# Substitutions in a minibinder against a putative pterin-4-alpha-carbinolamine dehydratase

A tryptophan in a loop marks one end of the binding site on this putative pterin-4-alpha-carbinolamine dehydratase. It follows a short strand, which lies beside a helical surface of mixed hydrophobic and polar residues.

Target sequence: MDFTQKKCVSCEAGGDPLPDSEVQKNLASIPNWELDGKMIHREFEFQDFKDAMIFVNKVADLAESEGHHPDITIHWNKVRLDLWTHSMNGLSENDFIIASKIGKI

Starting minibinder, 65 residues: NEPLEYYIIFRKEGDDYYIYVYFSDENGGEYTDTFNKENYSEFKEYLKEFAEGDPEEIRRYFREA

Here is the predicted structure of the unmutated complex.
Amino acid sequence: MDFTQKKCVSCEAGGDPLPDSEVQKNLASIPNWELDGKMIHREFEFQDFKDAMIFVNKVADLAESEGHHPDITIHWNKVRLDLWTHSMNGLSENDFIIASKIGKI
Amino acid sequence: NEPLEYYIIFRKEGDDYYIYVYFSDENGGEYTDTFNKENYSEFKEYLKEFAEGDPEEIRRYFREA
């Protein structure tokens, strides 16, 4: 499945998160992302802080355009992105859509 | 495996955007500065200067505090 061709939809009404079997299937489409409880995350490393911030700004632009935002943790040249859907207390298709599009940056 | 001087966390909470700067000192003290839409321009200007500087030099400044 190619999540980069999909658009995020509002999850403000809440609902049930994706079941574990669907999460595992979707993870196969976004290599380098790790499942950690209710979240998926990926770490990125750059040559310096400036390059890390260029990436972070691109992630921020994507998140604004899709209406779905990761937690962005920055330590010098390293960036960690954590994705989950708070209104569903778990993972939604939006998390995988954003993760796949981050991989195209 | 590396010492953690501080982290910058961008997080959207509901309709609000927050920037948390988590900082730990050598004595085990832990501190958090918070930025929001009212002072985001101050953080953004600081971060612009930070991004043009040497990451090791910036870390040195925080260690000397």

All structures and all gains or losses in binding are computed, and none has been checked by experiment.

The binder's first strand pairs with the target's, through backbone hydrogen bonds from I8 to target I74 and from F10 to target I72. Each mutant is built on, and compared with, the best design so far, called the incumbent. Substitutions are always in the binder.

## L4Y

L4Y leaves predicted binding about level and is not kept. Neither leucine nor tyrosine at this loop position makes a steady target contact.

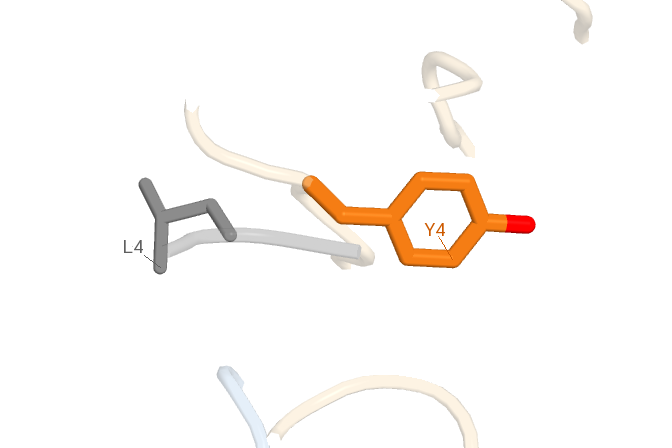
L4Y, with the old side chain gray and the new one orange; target residues, blue in the close-ups, are too distant to appear here. The close-ups each come from a single predicted structure, whose polar contacts are dashed; some don't hold up in repeat predictions, and the text doesn't count them.

## I8A

I8A is a poorer predicted binder, with no reliable pose. The bond from I8 to target I74 uses only backbone, but alanine favors strands less than isoleucine does and may weaken the pairing indirectly.

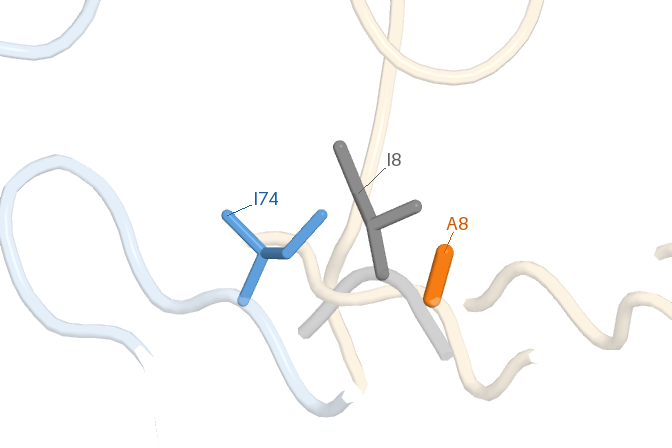
I8A beside target I74.

## P55I

P55I comes out behind in the prediction and cannot be placed confidently. P55, in the second helix, has no steady target contact at this stage, so any role it plays may be in shaping the binder.

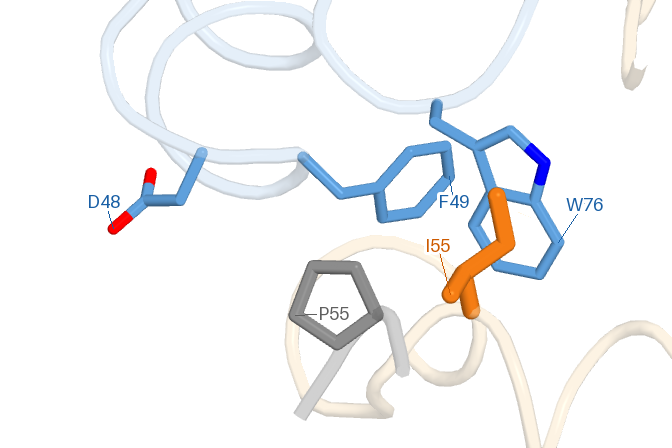
P55I on the earlier design's pose, with target D48, F49 and W76.

## R59M

The prediction is essentially unchanged by R59M, and the starting design stays. This second-helix position has no stable contact with the target, whether charged or hydrophobic.

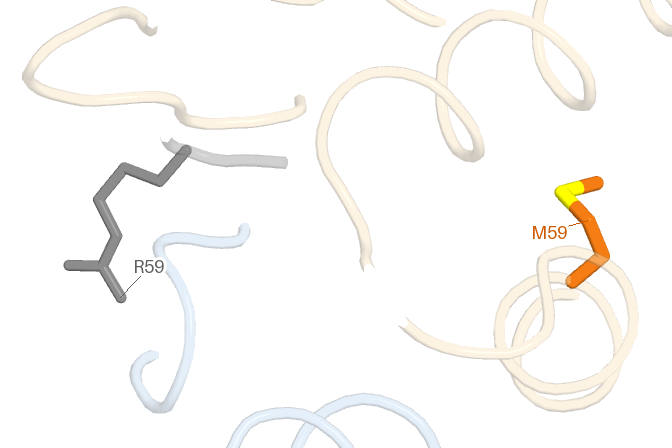
R59M, with no target residue near enough to draw.

## I8L+F10K+R59V

I8L+F10K+R59V is a poorer predicted binder, and its pose is uncertain. Both residues that pair with the target strand change at once. Lysine brings a charge where F10 rests against target V56 and I74, a plausible cost that this mutant cannot isolate.

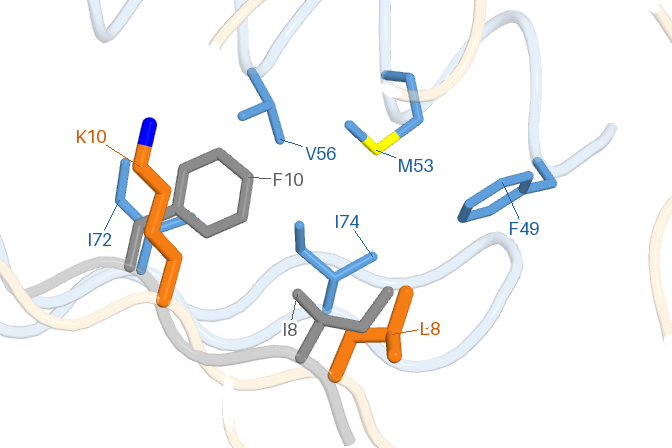
I8L and F10K with target F49, M53, V56, I72 and I74.

## I8W

With I8W the design falls behind in the prediction, and no dependable pose emerges. Like alanine, tryptophan lacks isoleucine's strand-favoring branch next to the backbone, and its bulk may also crowd the pairing with target I74.

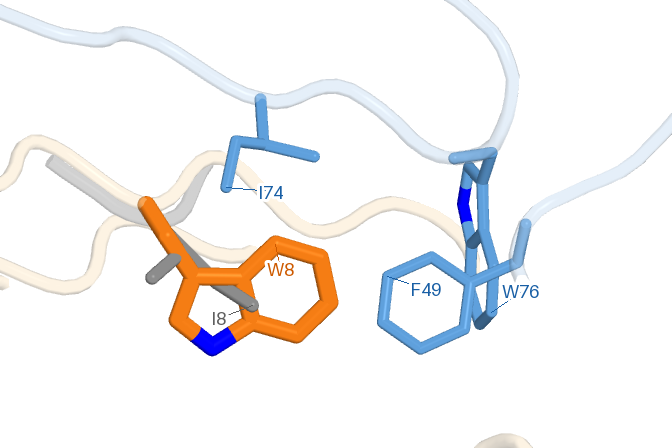
I8W with target F49, I74 and W76.

## Y7W+F10L+R59V

Y7W+F10L+R59V is a better predicted binder and becomes the incumbent. W7 lies against target T73 and H75, as tyrosine did, and adds a hydrogen bond to H75. L10 keeps the backbone bond, while its side chain trades target V56 and I74 for I72 and I74. V59 makes no steady contact. The strand substitutions are the likelier cause, but none of the three is tested alone.

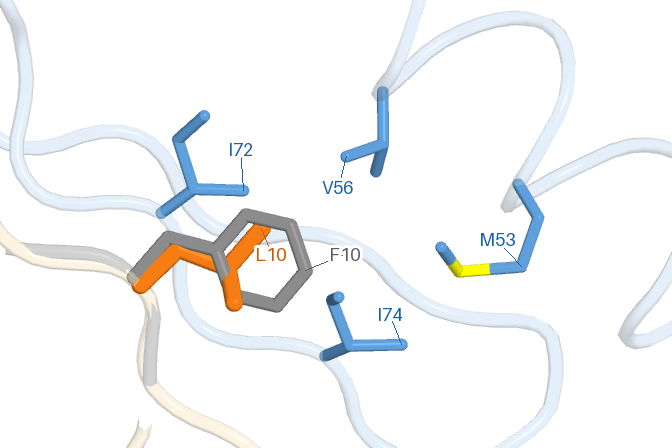
F10L with target M53, V56, I72 and I74.

## A51Q

A51Q comes out ahead in the prediction and is carried forward. In the binder's first helix, alanine touches target F49; glutamine instead lies along target M53 and I54 and hydrogen-bonds to N57. A long side chain with a neutral polar tip appears to suit this mixed surface.

The pose also shifts. Binder I8 now meets target F49, Y40 meets target E64, and K44 forms a salt bridge with target D61. The W7 hydrogen bond disappears, as do the contacts of binder I58 with target M53 and binder Y61 with target A60.

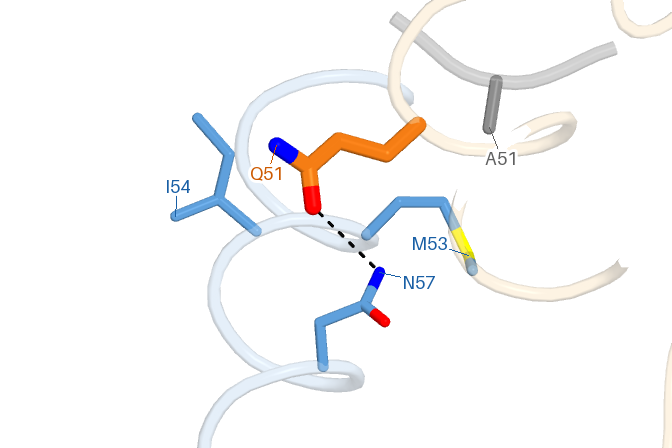
A51Q with target M53, I54 and N57.

## K48A+Q51F+P55A

K48A+Q51F+P55A makes a poorer predicted binder. K48 only grazes target N57 and P55 now rests on target F49; neither alanine holds a contact. F51 gives up glutamine's partners for target W76, and the shifted pose loses the Y40 and K44 contacts. Removing the amide may matter, though the three effects cannot be separated.

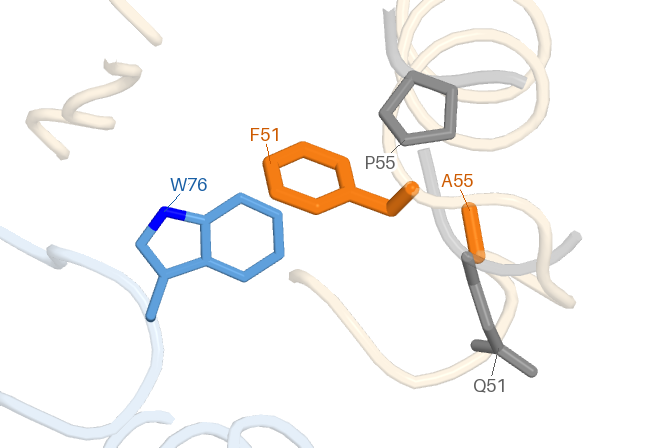
Q51F and P55A with target W76.

## Y40F

Y40F comes out far behind in the prediction. This first-helix ring loses its contact with target E64, and the salt bridge from binder K44 to target D61 goes too. Only a hydroxyl is removed, which suggests that a polar ring tip is favored beside this acidic patch.

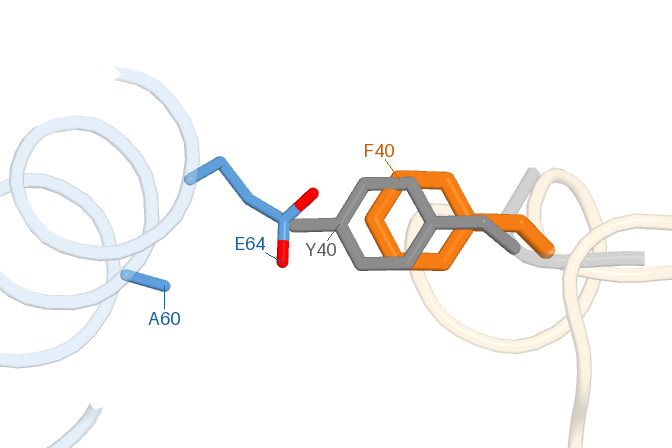
Y40F with target A60 and E64.

## K12L+Y40T+K48E

K12L+Y40T+K48E is a far poorer predicted binder, with no trustworthy pose. It replaces the lysine lying against target H69, removes the ring at target E64 and reverses a charge near target N57. Y40F makes position 40 a suspect, but any of the three could contribute.

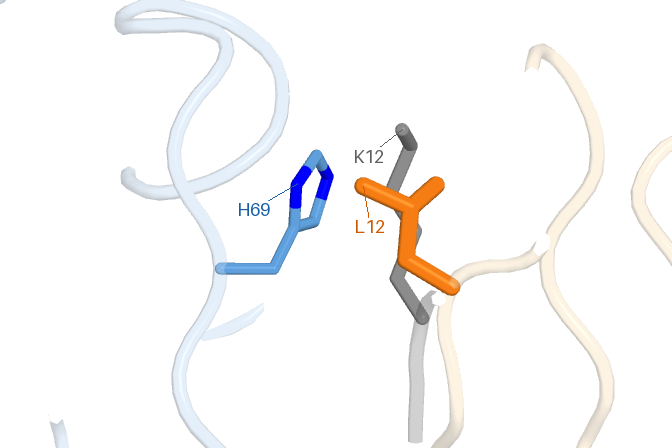
K12L beside target H69.

## G53M

The prediction puts G53M behind the incumbent. The loop glycine has no steady contact, and methionine just brushes target F49. Binder E52 gains a salt bridge to target K50 and binder I58 reaches target F49, but L10 leaves target I74 and binder F50 leaves target F49. The loop may need glycine's flexibility.

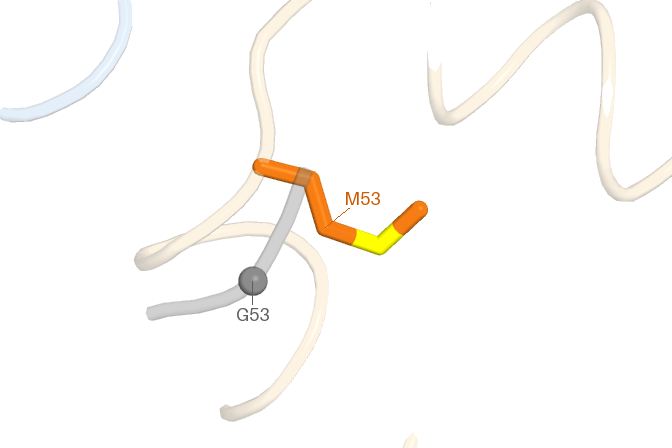
G53M, with no target residue in drawing range.

## P55Y

P55Y is a poorer predicted binder. Tyrosine still touches target F49, but the pose moves. The second helix gains contacts with target M53, N57 and D61, while binder I8, Y40 and K44 lose theirs with target F49, E64 and D61. Together with P55I, this suggests that proline helps set the binder's geometry.

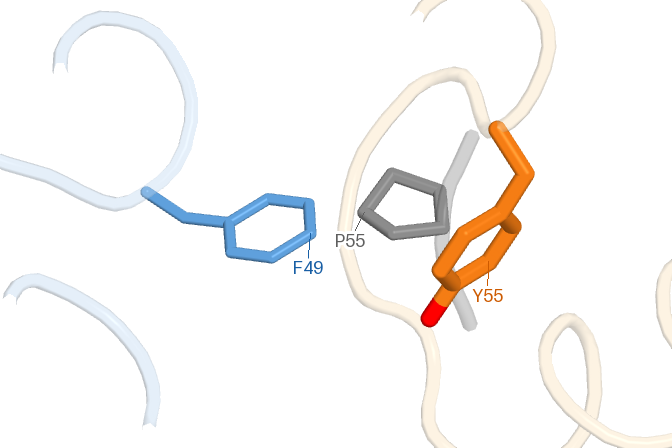
P55Y against target F49.

## Q51E

Q51E comes out behind in the prediction. Glutamate is nearly glutamine's shape, yet it keeps none of the contacts with target M53, I54 and N57. The pose shifts, again costing the side-chain contacts of binder I8, Y40 and K44 with target F49, E64 and D61. The position seems to need an uncharged amide, which can donate a hydrogen bond.

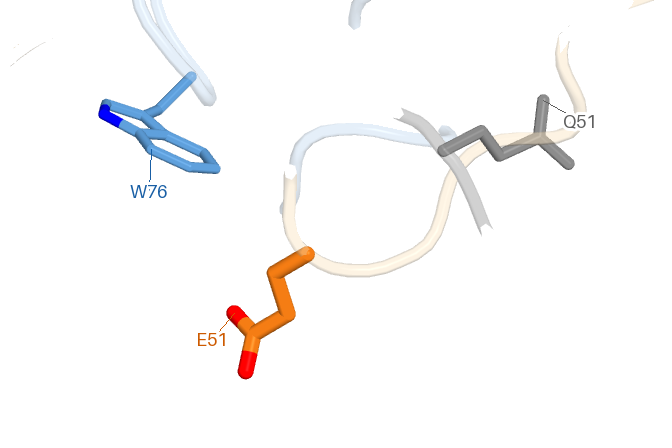
Q51E with target W76.

## D54N

D54N yields a better predicted binder and takes over as the incumbent. It removes a negative charge from the loop before the second helix. Neither residue touches the target steadily, so the contacts do not explain the gain.

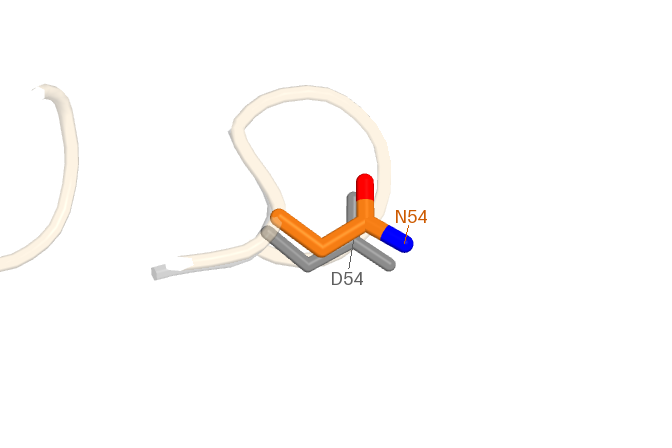
D54N, with no target residue close enough to show.

## Y40F

Made on the new incumbent, Y40F is a far poorer predicted binder. This time the ring stays against target E64, and the loss is a distant hydrogen bond from binder E5 to target W76. The hydroxyl matters in both backgrounds, although the contacts do not reveal how.

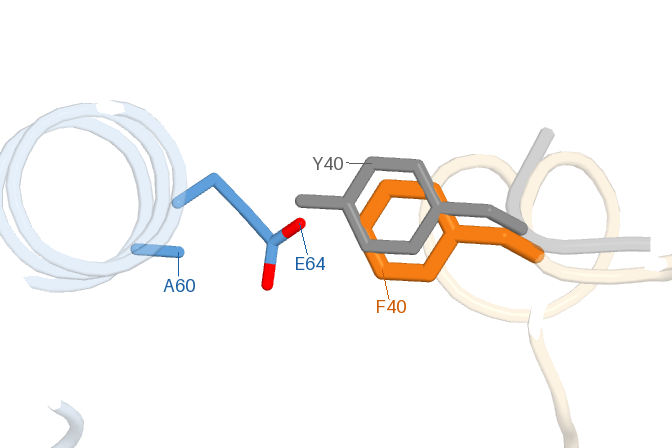
Y40F in the later background, with target A60 and E64.

## I8V

I8V lands far behind in the prediction. Valine keeps the backbone bond and packing with target I74 but, one carbon shorter, no longer reaches target F49. Binder Y6 and I58 move onto that ring, while binder F50 leaves it and L10 leaves target I74. Branching alone seems insufficient; isoleucine's length probably matters too.

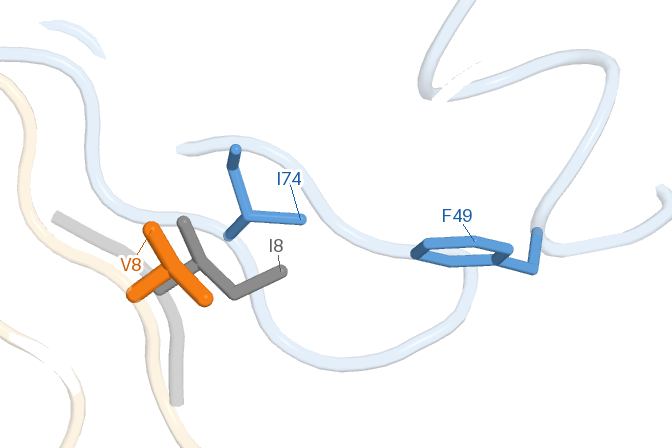
I8V with target F49 and I74.

## The final design and what the target favors

The best design carries Y7W+F10L+A51Q+D54N+R59V. It is a far better predicted binder than the start, and its interface is modelled with confidence.

Final sequence: NEPLEYWIILRKEGDDYYIYVYFSDENGGEYTDTFNKENYSEFKEYLKEFQEGNPEEIVRYFREA

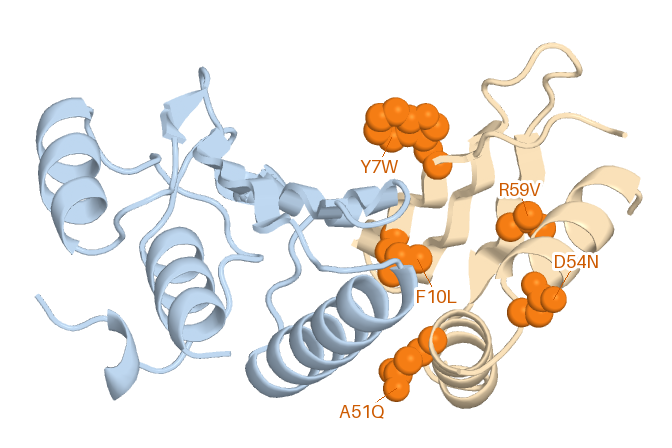
The final complex, with the target pale blue, the binder pale orange and the substituted side chains as orange spheres.

The predictions favor a binder strand paired with target I72 and I74. Binder position 8 needs isoleucine, which spans target F49 and I74; both smaller and bulkier replacements fare worse. Leucine at 10 and tryptophan at 7, the latter over target T73 and H75, are supported only as part of a joint change. At the ends of this strand, binder E5 and Y6 meet target W76, R11 pairs with target D71, and K12 lies against target H69.

On the helical surface, the predictions favor glutamine at binder position 51, across target M53, I54 and N57, with binder F50 and P55 against target F49. Target D61 and E64 are met by lysines and tyrosines: binder K44 at the former, and Y17, K37 and Y40 at the latter. In the binder's loop, glycine at 53 and asparagine at 54 are preferred.

The predictions argue against removing the Y40 hydroxyl, placing an acid at 51, replacing P55 or, less certainly, putting a charge at 10. New second-helix contacts do not make up for a shifted pose that gives up target D61's salt bridge with K44 and target E64's contact with Y40.